# Reading a nanobody interface against a HicB antitoxin

The target is a type II toxin-antitoxin system HicB family antitoxin from Fusobacterium necrophorum, possibly just one domain of it: MKIIKQIVVFEKENNGYYVFLPEYPDIFTGGGPSKEDARYMIKDRLCCEVFWNQKFPLVTNKTIDDYKNNISKDCFIEEICFYYDIFVKKHWK

The starting binder is a 120-residue nanobody: QVQLQESGGGLVQPGGSLRLSCAASGSDPRFNILGWYRQDPGKGRELVALISRSNFELYAGSVKGRFTISRDNAKNTVYLEMSSLKPEDTAVYYCNAKFVDSGGGEYDFWGQGTQVTVSS

In silico complex, binder last:
């Protein structure tokens, strides 16, 4: 069972969030209007990356503290941790 | 259609400075991320610096303290101030813009690149 653990930046928009990985900024998406919808969208985008890129590091060695000095009032950082296989089985039908 | 135009590259001696600019034209959305990448011959592009709409800034470790990214949102322009340049900074520098539209469309735009050469 593959675990994915990554640091994710959420930037507030008028009607949702821009969401990206600061360690891998080419991994981005939009989500919302709720934070939970935005978390779903970046989890899905991560699963796409893992599916197509067998060399993608599943578990980061970075922490939220590595990026805390970069935070503005309109963005926040989360550690996103979930099981790839469970997510794909539930949502990729 | 969005087009990105880099300028400011050139030849400079070690220890010198350059300022790169990149202006967006065409259908001009307010980009979520503006950034600079660089590429050595035969290698993939690597991140140099990025800046978000809310001024989240990120730098490659090799350029921290020497390079500064900034953006002018009114002009959709990103700048890279490069100082204390080293021969290892020699590369083609590419402007990058990332955007998610109101319908959820995901866009990743690239400029044509500008050469920076650091040599005595």
């Amino acid at each position: 069972m593959k675990i994915i653990k990554q640091i994710v930046v959420f930037e507030k928009e008028n009607n949702g969030y821009y969401v990206f990985l600061p360690e891998y900024p080419d991994i981005f998406t939009g989500g919302g209007p709720s934070k939970e919808d935005a978390r779903y969208m970046i989890k899905d985008r991560l699963c796409c990356e893992v599916f197509w890129n067998q060399k993608f590091p599943l578990v980061t060695n970075k922490t939220i503290d590595d990026y805390k000095n970069n935070i503005s009032k309109d963005c926040f950082i989360e550690e996103i941790c979930f099981y790839y296989d469970i997510f794909v089985k539930k949502h990729w039908k | 259609q969005v087009q990105l135009q880099e300028s400011g590259g050139g030849l400079v001696q070690p220890g010198g400075s350059l300022r790169l600019s990149c202006a967006a034209s065409g259908s001009d959305p307010r980009f979520n991320i503006l950034g600079w990448y660089r590429q050595d011959p035969g290698k993939g592009r690597e991140l140099v610096a990025l800046i978000s709409r809310s001024n989240f800034e990120l730098y490659a470790g090799s350029v921290k303290g020497r390079f500064t990214i900034s953006r002018d949102n009114a002009k959709n322009t990103v700048y890279l101030e490069m100082s204390s340049l080293k021969p290892e900074d020699t590369a083609v520098y590419y402007c990058n813009a990332k955007f998610v539209d109101s319908g959820g469309g995901e866009y990743d735009f690239w400029g044509q690149g500008t050469q920076v050469t650091v040599s005595s």

The site spans the target's strand residues Glu11, Glu13, Tyr18, Phe20 and Phe28, loop residues Pro25 and Asp26, and a patch around Asn70. The nanobody meets it with all three CDR loops, and numbering runs sequentially along each chain. The structures here are modeled, so every binding effect is a prediction and none is a measurement.

Each step tries a set of substitutions on the working design, the best so far.

## 1. Do N32K, F56G and E57Y strengthen the binder's predicted hold?

No, predicted binding gets far weaker. The variant has no reliable pose, so we can only consider what it gives up. In CDR1, Asn32 hydrogen-bonds to target Glu13. In CDR2, Phe56 nestles among target Val9, Phe20, Pro22, Asn70 and Cys75, a largely hydrophobic patch that glycine cannot cover.

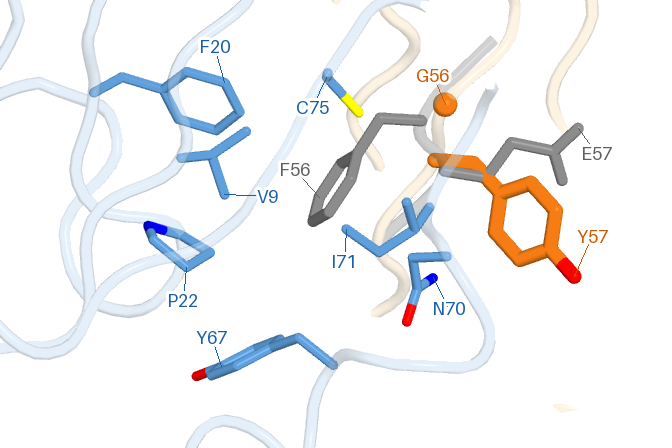
F56G and E57Y laid onto the earlier pose near target Phe20 and Asn70, with old side chains gray, new ones orange and target residues blue. These views use one predicted model apiece and draw its polar contacts as dashes; the text follows the consensus of the predictions, so the two can differ.

## 2. Do S52E, S54Y and F56R compromise binding?

Yes, severely in the prediction, which settles on no clear pose. Both CDR2 serines ordinarily hydrogen-bond to target Glu11. Glutamate could repel that acid, tyrosine could crowd it, and arginine brings charge to the hydrophobic patch.

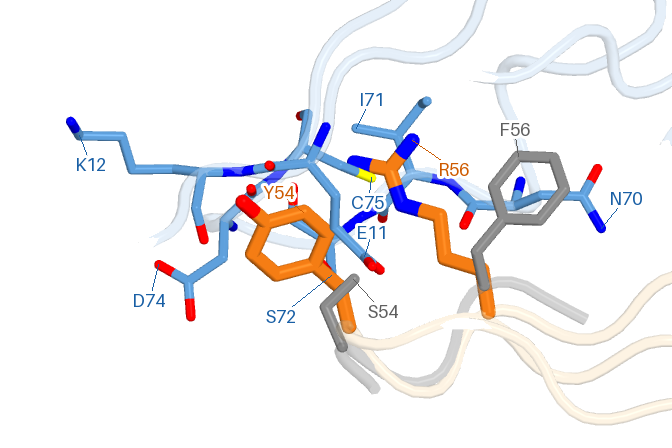
F56R and S54Y laid onto the earlier pose near target Glu11, Asn70 and Ser72.

## 3. How would R53P, F56I and L58M change the interaction?

They would weaken it greatly, the model predicts, leaving the pose uncertain. Proline cannot reproduce Arg53's salt bridge to target Glu13 and may distort CDR2. The other substitutions reshape the two side chains resting against target Pro22.

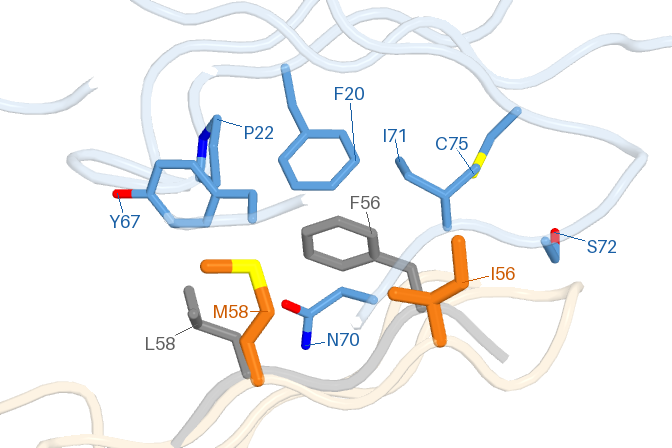
F56I and L58M laid onto the earlier pose near target Phe20, Pro22 and Tyr67.

## 4. Do I33A, G104Y and E106P weaken or strengthen binding?

They strengthen predicted binding, and the variant becomes the working design. Ala33 keeps target Tyr18 but loses Phe20. In CDR3, Pro106 stays against target Phe28 and Thr29 without glutamate's hydrogen bond, while Tyr104 finds no lasting partner.

Framework residues Tyr37 and Leu47 now reach target Asp26 and Pro25, respectively. The binder may be seating differently, though no single substitution can take the credit.

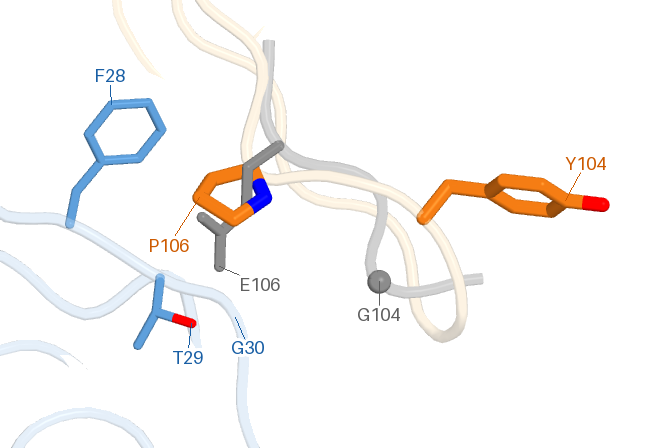
E106P and G104Y with target Phe28, Thr29 and Gly30.

## 5. How would binding shift with N32L, L58I and Y107F?

It would probably not shift, so the working design stays. Leu32 loses the hydrogen bond to target Glu13, but binder Arg30 gains a salt bridge there, perhaps compensating. Ile58 keeps the target's Pro22 and Pro25 and adds Phe20, while position 107 remains peripheral.

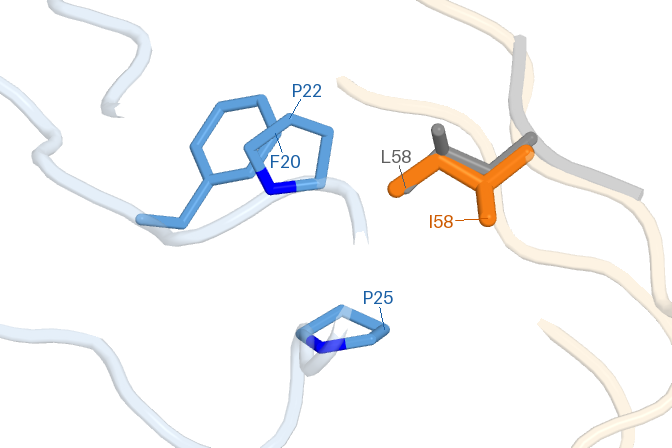
L58I with target Phe20, Pro22 and Pro25.

## 6. Is the F56V, F99L, Y107E variant predicted to bind more strongly or more weakly?

Neither: predicted binding holds about level, and nothing is carried forward. Positions 99 and 107 only graze target Phe28, before and after. Val56, however, trades the ring's broad coverage for target Ile71 alone, and the binder's backbone bond to target Asn70 disappears. The contacts do not explain why this costs so little.

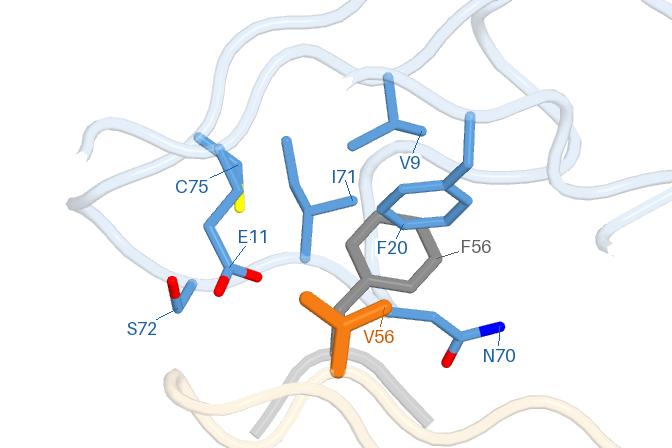
F56V with target Val9, Phe20, Asn70 and Ile71.

## 7. Do R30Y, N32D and K98R strengthen the binder's hold?

No, predicted binding falls sharply. Asp32 replaces a hydrogen bond to target Glu13 with a nearby like charge, a plausible penalty. Tyr30 makes no stable contact. Arg98 keeps the salt bridge to target Asp26 and adds hydrogen bonds to Tyr18 and the Pro25 backbone, yet binder Leu50 loses touch with that proline.

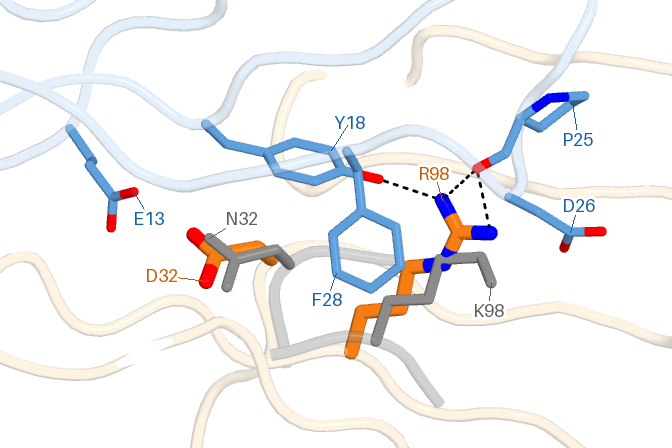
K98R and N32D with target Glu13, Tyr18, Pro25 and Asp26.

## 8. Do R53I, F99I and P106I compromise binding?

No, the variant roughly matches the working design in the prediction, without replacing it. Ile53 gives up the salt bridge to target Glu13 and a backbone bond to Glu11. Ile106 covers target Phe28 and Thr29 as proline does, and Ile99 stays marginal. New contacts from binder Tyr104 to target Asn15, Gly30 and Gly31 may offset the losses.

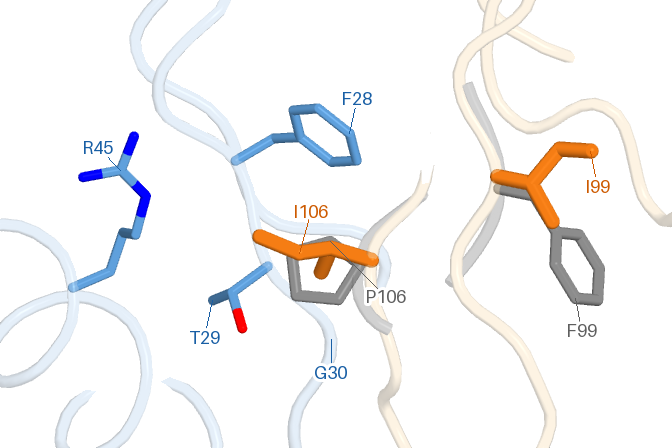
P106I and F99I with target Phe28, Thr29 and Gly30.

## 9. How would S52G, E57D and V100A change the interaction?

They are predicted to weaken it. Gly52 has no hydroxyl for target Glu11, and the shorter Ala100 no longer reaches target Gly30. Binder Asp101 also comes close to target Glu13, pairing two acids. Asp57 preserves the backbone bond to target Asn70, making it a less likely cause.

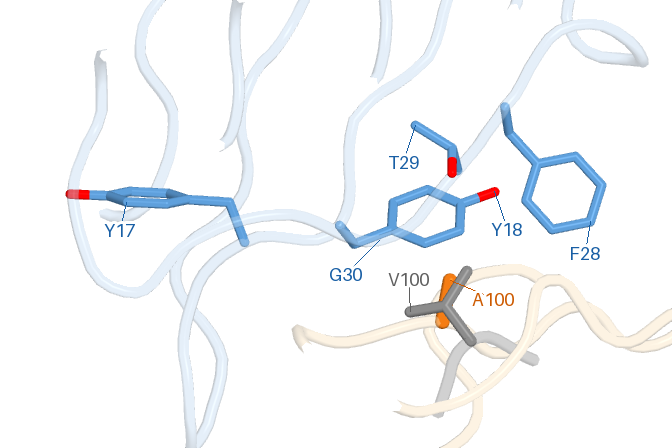
V100A with target Tyr18, Phe28, Thr29 and Gly30.

## 10. Do N32Y, A33P and F56Q weaken or strengthen binding?

They weaken predicted binding dramatically, and no dependable pose emerges. Added bulk and a rigid proline may disturb CDR1 where it meets target Tyr18, while glutamine offers a polar amide to the patch that Phe56 covers.

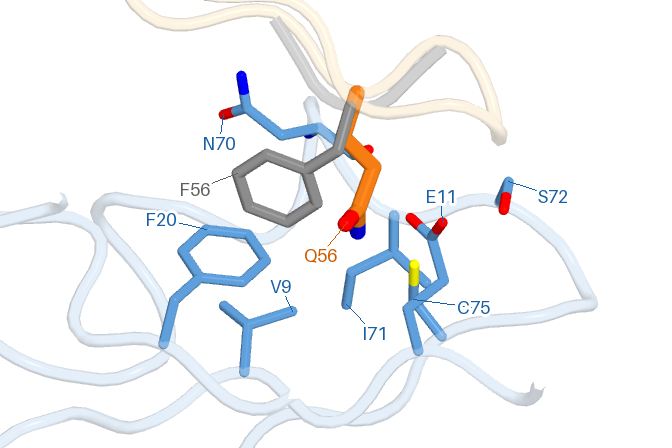
F56Q laid onto the earlier pose near target Val9, Phe20 and Cys75.

## 11. How would binding shift with S52T, E57I and D108M?

It would probably strengthen, and all three substitutions join the working design. Thr52 keeps the hydrogen bond to target Glu11 and, with its extra methyl group, also touches Phe20. Ile57 retains the backbone bond to target Asn70. Met108 lies against target Asp26 and Phe28 without aspartate's like charge.

Removing two acids beside an acidic site makes chemical sense, although the individual contributions cannot be separated.

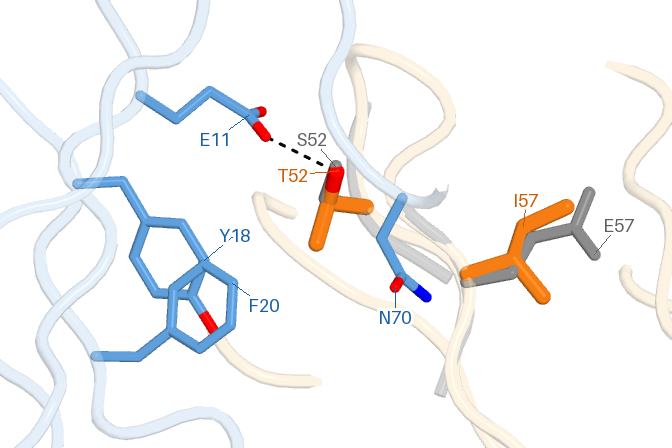
S52T and E57I with target Glu11, Phe20 and Asn70.

## 12. Is the L50F, N55Y, F56W variant predicted to bind more strongly or more weakly?

More weakly, by prediction. Phe50 adds target Phe20, and Trp56 trades target Pro22 and Ile71 for Tyr67 and Ile77. Tyr55 finds no stable partner. Meanwhile binder Arg53 loses its backbone bond to target Glu11 and binder Leu58 leaves target Pro25, suggesting that the larger rings displace CDR2.

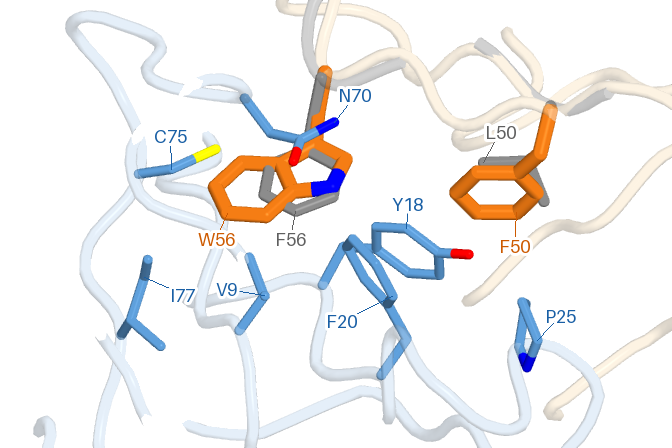
F56W and L50F with target Val9, Phe20, Pro25 and Ile77.

## 13. Do R53Q, F56R and M108I strengthen the binder's hold?

No, the modeled hold is much weaker. Arg56 still touches target Val9 and Phe20 and bonds to the Tyr67 backbone, but abandons the rest of the patch. Ile108 loses target Asp26. Gln53 and binder Ser54 lose their backbone bonds to target Glu11, and Ser54 also loses the one to Ser72, so CDR2 appears to loosen.

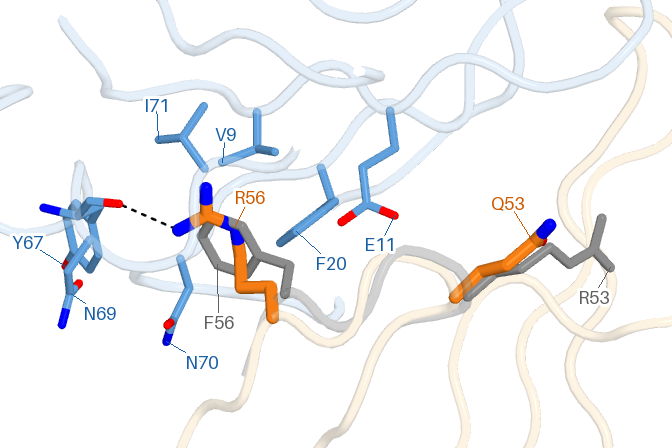
F56R and R53Q with target Val9, Glu11, Phe20 and Tyr67.

## 14. Do I57K, F99Y and Y104G compromise binding?

No, predicted binding is about equal, and the working design stands. Lys57 holds target Asn70 through its backbone, just as isoleucine does. Position 99 still only brushes target Phe28. Returning position 104 to glycine removes no lasting contact, hinting that the tyrosine contributes little.

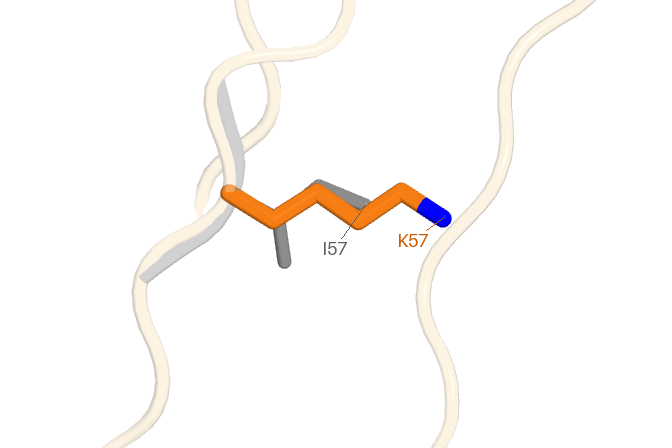
I57K, with no target residue close enough to be drawn.

## 15. How would A33G, T52D and S54G change the interaction?

They would weaken it drastically in the model, which cannot place the binder reliably. Both hydroxyls serving target Glu11 vanish, one replaced by a potentially repulsive acid. Gly33 also lacks the methyl group that meets target Tyr18.

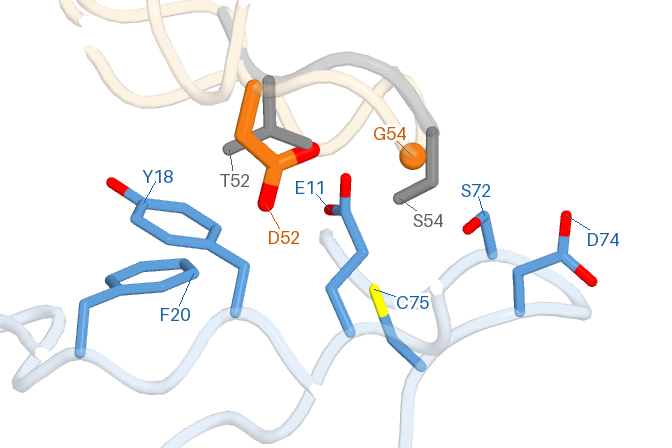
S54G and T52D laid onto the earlier pose near target Glu11, Phe20 and Ser72.

## 16. Do N32W, F56L and V100T weaken or strengthen binding?

They weaken predicted binding by a wide margin. Trp32 gains contacts with target Glu11, Phe20 and Phe28, but Leu56 retains only target Phe20 and Asn70. Thr100 bonds to the target's Gly30 backbone while losing Phe28 and Thr29. Binder Ala33, Leu50 and Arg53 lose contacts too, so tryptophan may be wedging the surfaces apart.

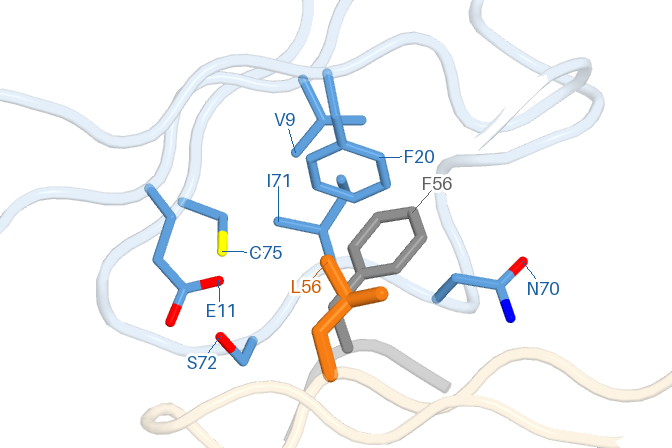
F56L with target Val9, Phe20, Asn70 and Cys75.

## What this target wants

The best design comes from step 11, carries I33A, S52T, E57I, G104Y, E106P and D108M, and is predicted to bind far better than the start: QVQLQESGGGLVQPGGSLRLSCAASGSDPRFNALGWYRQDPGKGRELVALITRSNFILYAGSVKGRFTISRDNAKNTVYLEMSSLKPEDTAVYYCNAKFVDSGYGPYMFWGQGTQVTVSS

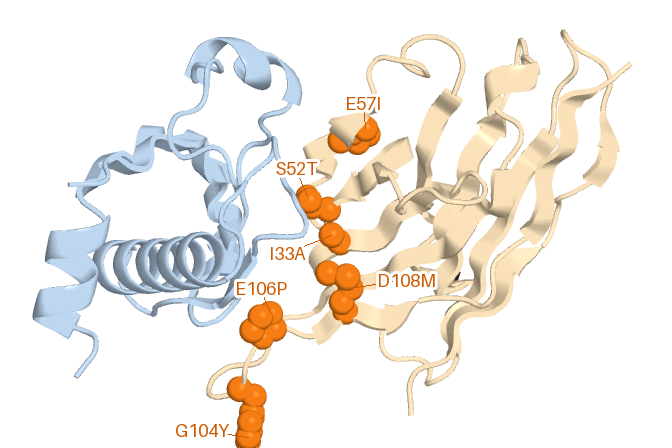
The final complex, with the target pale blue, the binder pale orange and side chains that differ from the start as orange spheres.

Because substitutions come in groups, preferences at single positions are inferences. In CDR2, the predictions favor small hydroxyl side chains, Thr52 and Ser54, facing target Glu11. Phenylalanine is the safest choice at 56, covering the patch around target Val9 and Phe20, although one valine variant holds level. Binder Leu47, Leu50 and Leu58 supply nonpolar surface for target Pro25, while position 57 binds through its backbone and tolerates different side chains.

Across the target's Tyr18 and Phe28, the models favor compact residues: Asn32, Ala33, Val100 and Pro106. Around target Asp26, they favor the positive Lys98, the hydrogen-bonding Tyr37 and an uncharged Met108. Binder positions 99, 104 and 107 appear permissive.

The predictions argue against acids beside the target's Glu11, Glu13 or Asp26, against stripping the CDR2 hydroxyls, and against polar or charged side chains at binder position 56. Large rings at 32 or 50 also appear only in variants predicted to be weaker, where any contacts they add come with losses elsewhere.